Side-chain recognition between a minibinder and a helix-turn-helix protein from Bacillota

The surface that the binder covers on this target, a helix-turn-helix protein from Bacillota, is formed by helices and their adjoining loops. It mixes aliphatic and aromatic side chains with charged ones.

Target sequence: MKKDTYNVEGIEIEVEHIDRNDGNRERRLVAYQFKAIREQSGMNRKEFSEWLGIPYRTMQEWELGRRQMPDYVLRLIAYKVKMEKERGNL

Starting design, a minibinder of 85 residues: SEGAEYIRLIFEILKNIEKPEYLIVLAGMILNAVEHYPIDKKFIKKAAKKIKRVIKEAKKGGDVKELSKELMKLKKILEKEIEKS

Here is the predicted structure of the unmutated complex.
């Protein structure tokens, strides 16, 4: 399985490669990046939604790729995870 | 401080939000941050009340631009309070 490496607001993640011709590439890529960031936080989806103050169903739809997460929301989430890891809270 | 920068970034994004679901997400993140940082307790209670009202009105189909402006009134005060902590 091919993996691509991304750096999102200082968090380095590996995600499954998505064919550049995939019609859903952007939505799937963001969802994969979000999931990888959540996994680095050590929290399951419910814990992560409560920790971020985001409705669980919204987060679920984003992670499953059913809804397009705005790129800036992804970057904010990544930034918060990075910040809290550096503070020793994760 | 990192907390103040996190809040500042949320407010920068909030300025251009047109969809109620994103307003709700961002407001929730602000509310969580306010309750997480060691800020004056009276301010926390007042800010949380305003944020919760904005979330409630957004869920009811309230004017996203108007509700965003209500949240923006908290920006300067929140940045200042978090920097003190």

All structures and binding outcomes here come from computation, not measurement. Each variant carries one mutation in the template, the best binder so far. The first template is the starting design, which has no reliably modelled position on the target.

1. The predicted effect of N to L at position 32 on binding is detrimental. This residue lies in the binder's second helix. Neither design docks with confidence, so contacts cannot explain the loss, and N32 stays.

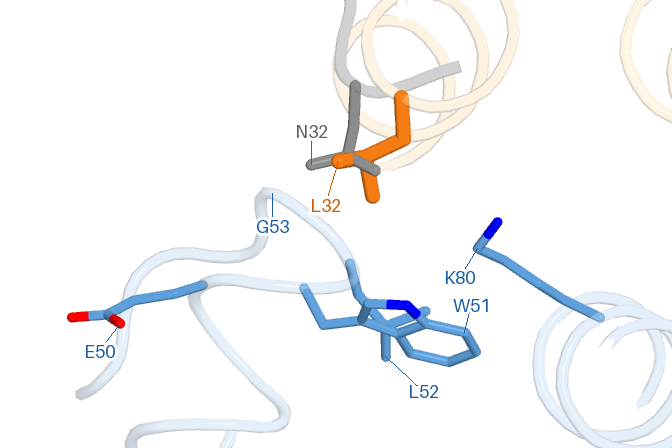
N to L at position 32, with the old side chain gray, the new one orange, and target E50, W51, L52, G53 and K80 blue. In every panel, a dashed line is a polar contact in that particular model; only those that persist from model to model count as bonds in the text.

2. For V to M at position 25, the computed change in binding is a decrease. Methionine puts a longer, more flexible side chain on the second helix, but the complex remains too uncertain to interpret. The template keeps V25.

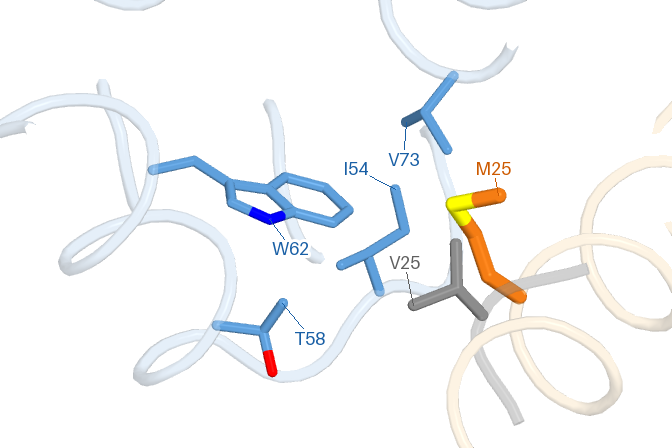
V to M at position 25, with target I54, T58, W62 and V73.

3. G to T at position 28 likely gives a poorer binder than the template, by prediction. Threonine adds a branched side chain where the second helix had none. Again there is no dependable pose to supply a reason, and G28 stays.

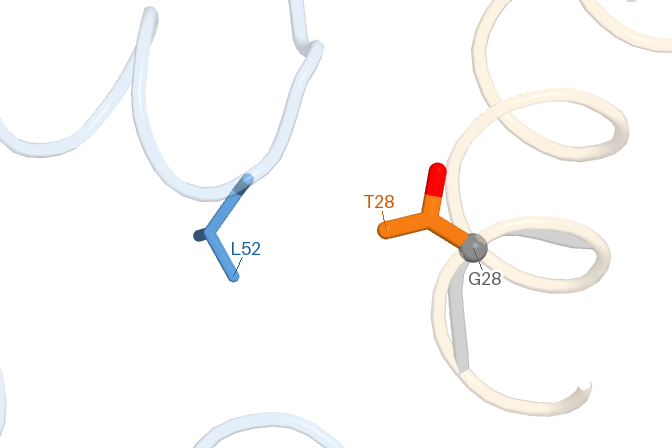
G to T at position 28, with target L52 and the old binder overlaid on the new pose.

4. The predicted effect of E to F at position 2 is strongly favorable. The binder now takes a defined position, with F2, at the start of its first helix, against target Y79, K80, M83, E84 and R87. An aromatic ring can cover tyrosine, methionine and the hydrocarbon stems of charged residues, so it plausibly supplies an anchor that glutamate cannot. This variant becomes the template.

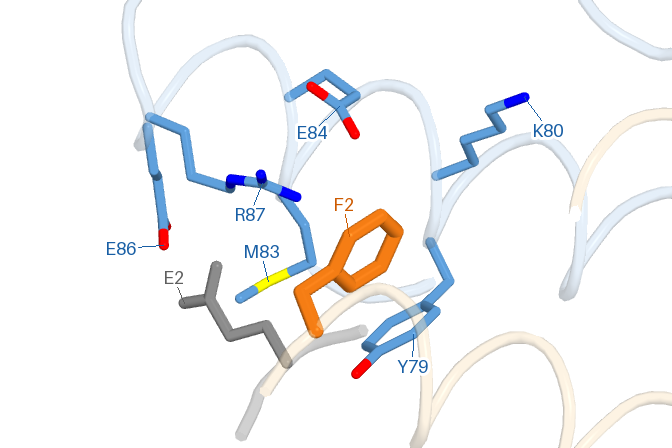
E to F at position 2, with target Y79, K80, M83, E84 and R87.

5. For L to Y at position 26, modelled binding decreases. On the second helix, L26 only grazes target L76, whereas tyrosine lies against target P70, V73 and L76 and hydrogen-bonds to the backbone of D71. However, binder Y6 loses its contact with target Y79, suggesting that the larger ring fits at the first helix's expense. L26 stays.

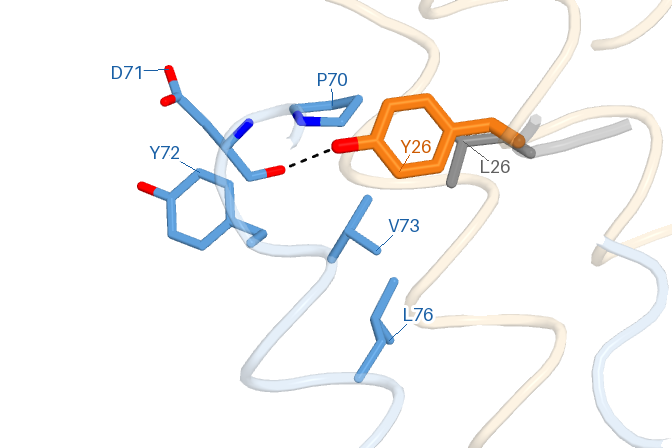
L to Y at position 26, with target P70, D71, Y72, V73 and L76.

6. Y to N at position 22 is expected to give a better binder than the template. This second-helix residue trades packing against target P70 for a hydrogen bond to target Y72, and binder L26 also comes to rest on Y72. The smaller amide may let the helix settle against that ring. N22 is carried forward.

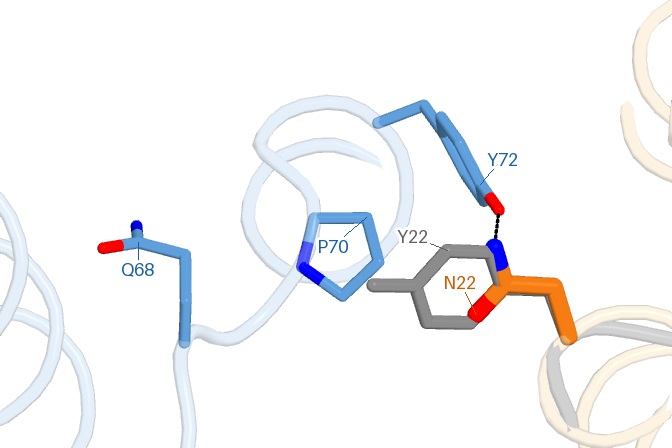
Y to N at position 22, with target Q68, P70 and Y72.

7. The predicted effect of N to L at position 32, made in the present template, is strongly detrimental. Asparagine hydrogen-bonds to the backbone of target E50 and sits against L52 and G53, while the leucine variant cannot be placed reliably. A branched, nonpolar side chain may fit poorly beside this polar stretch of backbone. N32 stays.

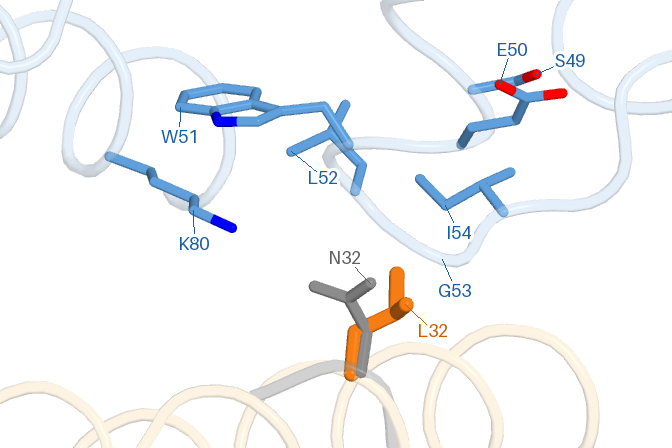
N to L at position 32, overlaid on the earlier pose, with target E50, W51, L52, G53 and K80.

8. For I to A at position 13, the computed change in binding is an increase. Isoleucine, on the first helix, contacts target Y72 and L76. Alanine keeps only Y72, but binder E5 now reaches target Y79. Removing bulk perhaps lets the helix seat better along the target. A13 joins the template.

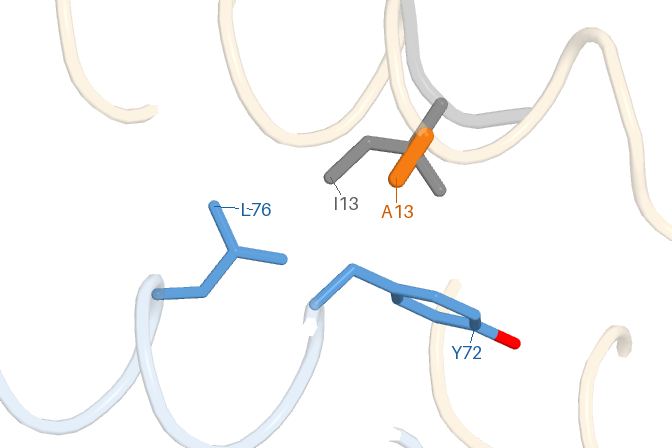
I to A at position 13, with target Y72 and L76.

9. M to L at position 29 is predicted to make a much poorer binder. From the second helix, methionine bridges target I54 and L76, whereas leucine meets L52 and I54. Binder V25 gains target V73, and the hydrogen bond from binder N32 shifts from the backbone of target E50 to that of W51. The shorter, branched side chain appears unable to span the same gap, and M29 stays.

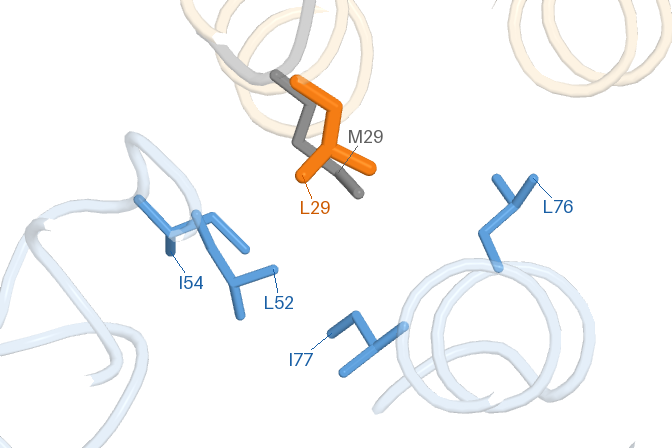
M to L at position 29, with target L52, I54, L76 and I77.

10. The modelled effect of N to D at position 22 is detrimental. The hydrogen bond to target Y72 disappears, and aspartate only brushes P70 and Y72. Since the two side chains are alike in size, the added charge or the loss of the amide donor is the probable cause. N22 is retained.

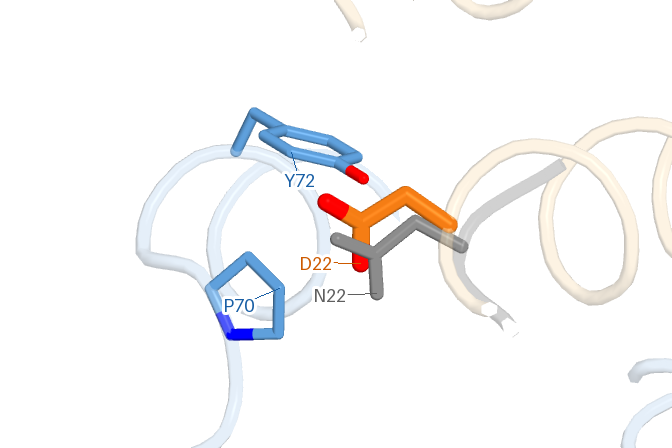
N to D at position 22, with target P70 and Y72.

11. For E to W at position 5, predicted binding decreases. Both side chains rest against target Y79 from the first helix, so the large indole finds no new partner. The contacts do not explain the loss, and E5 stays.

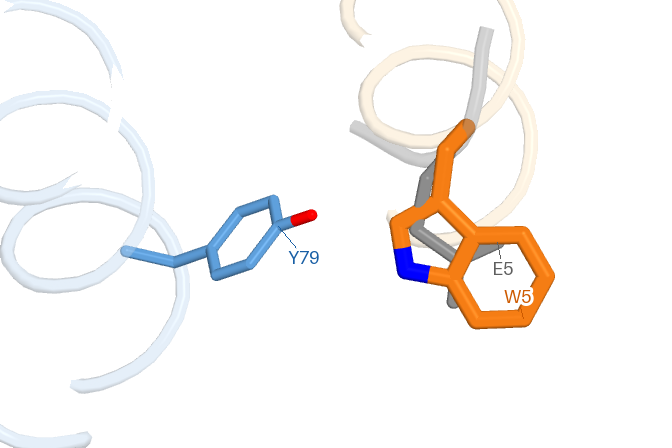
E to W at position 5, with target Y79.

12. M to F at position 29 is expected to give a far poorer binder than the template. The ring keeps target I54 and L76 and adds L52, V73 and I77. Meanwhile binder V25 loses target I54, and binder N32 gains a hydrogen bond to the backbone of target W51. Taken with the leucine variant, this suggests that methionine's slender, flexible shape matters more than the extent of contact. M29 remains.

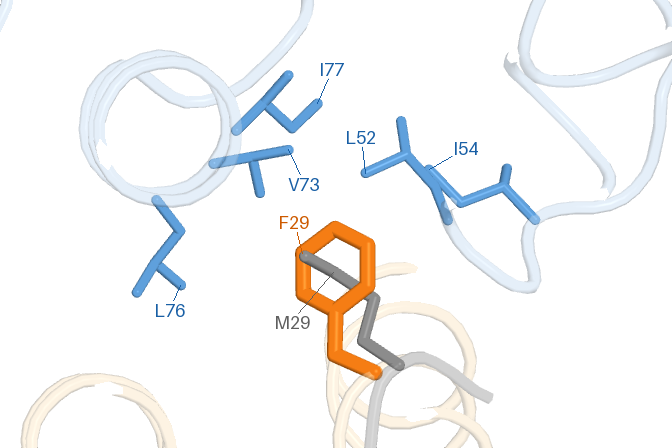
M to F at position 29, with target L52, I54, V73, L76 and I77.

13. The predicted effect of N to S at position 32 is about neutral. In this template, asparagine hydrogen-bonds to target K80 and the E50 backbone and lies against L52 and G53. Serine replaces these with a hydrogen bond to the backbone of target W51. A small polar residue seems adequate, but the template is unchanged.

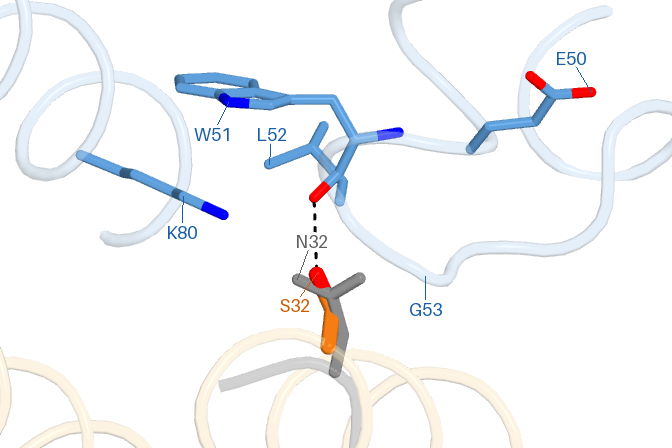
N to S at position 32, with target E50, W51, L52, G53 and K80.

14. For A to G at position 13, there is essentially no computed change in binding. Alanine's contact with target Y72 fades to a slight touch. The earlier gain at this position therefore probably owes more to removing isoleucine than to alanine's methyl group. A13 stays.

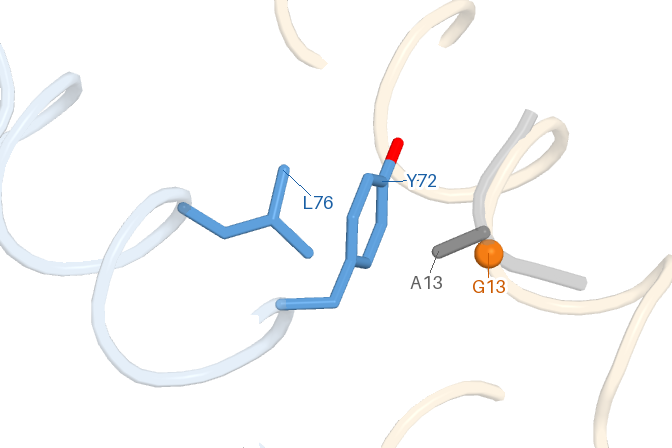
A to G at position 13, with target Y72 and L76.

15. N to A at position 32 gives a binder predicted to be on par with the template. Alanine keeps only the contact with target L52, while binder Y37 gains a hydrogen bond to target E84. Asparagine's hydrogen bonds thus seem replaceable, and leucine's penalty more likely reflects its nonpolar bulk. The template keeps N32.

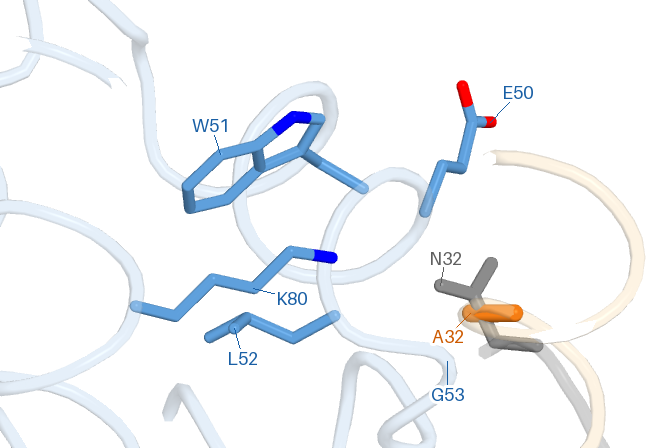
N to A at position 32, with target E50, W51, L52, G53 and K80.

16. The modelled effect of V to W at position 25 is severely detrimental. Valine nestles against target I54 and W62, but with tryptophan no trustworthy complex emerges. The space probably suits a compact side chain, which also agrees with the earlier methionine variant. V25 stays.

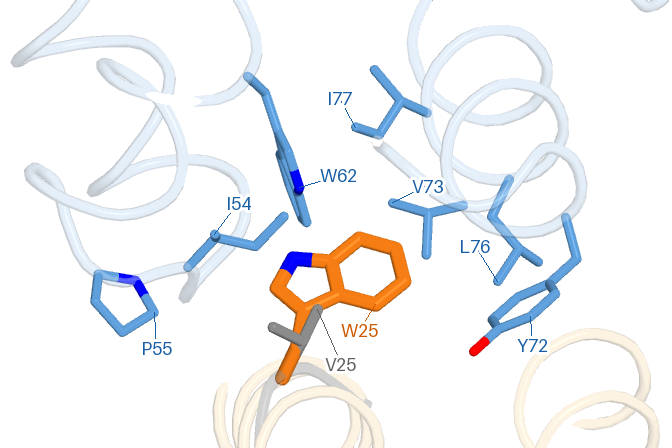
V to W at position 25, overlaid on the earlier pose, with target I54, W62, Y72, V73 and L76.

17. For I to F at position 10, predicted binding falls sharply. Either side chain contacts target L76 from the first helix, and binder L9 now does too. On the second helix, however, V25 loses target I54, L26 loses target Y72, and N32 loses its bond to the target E50 backbone. The ring may wedge that helix out of place, and I10 is retained.

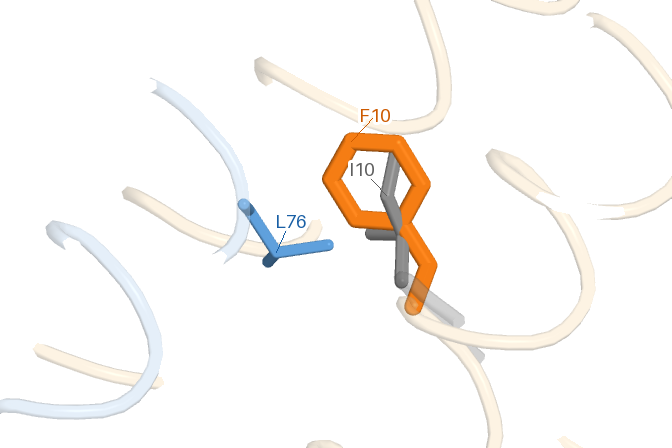
I to F at position 10, with target L76.

The best design overall is variant 8, which combines E to F at position 2, Y to N at position 22 and I to A at position 13. Its interface is modelled with confidence, and it is predicted to bind far better than the starting design.

Final sequence: SFGAEYIRLIFEALKNIEKPENLIVLAGMILNAVEHYPIDKKFIKKAAKKIKRVIKEAKKGGDVKELSKELMKLKKILEKEIEKS

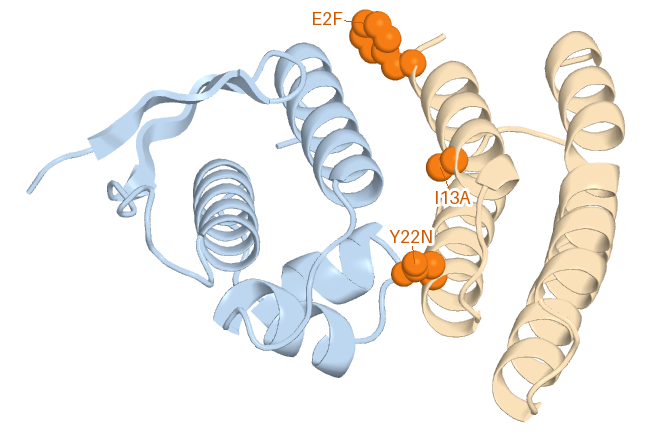
The whole final complex, with the target pale blue, the binder pale orange and the side chains that differ from the start as orange spheres.

The predictions favor a binder that covers this target with two closely fitted helices. On the first, they favor phenylalanine at position 2 against target M83 and R87, isoleucine at 10 against target L76, and alanine or glycine at 13 beside target Y72. Binder E5, Y6 and L9 complete this face around target Y79.

On the second helix, they favor a neutral amide at 22 for target Y72, with leucine at 26 on the same ring. Compact valine at 25 suits target I54 and W62, and flexible methionine at 29 spans target I54 and L76. Position 32 accepts asparagine, serine or alanine. The changes to avoid, by these predictions, are leucine at 29 or 32, aspartate at 22, and aromatic rings at 5, 10, 22, 25, 26 or 29, even where a ring touches more of the target.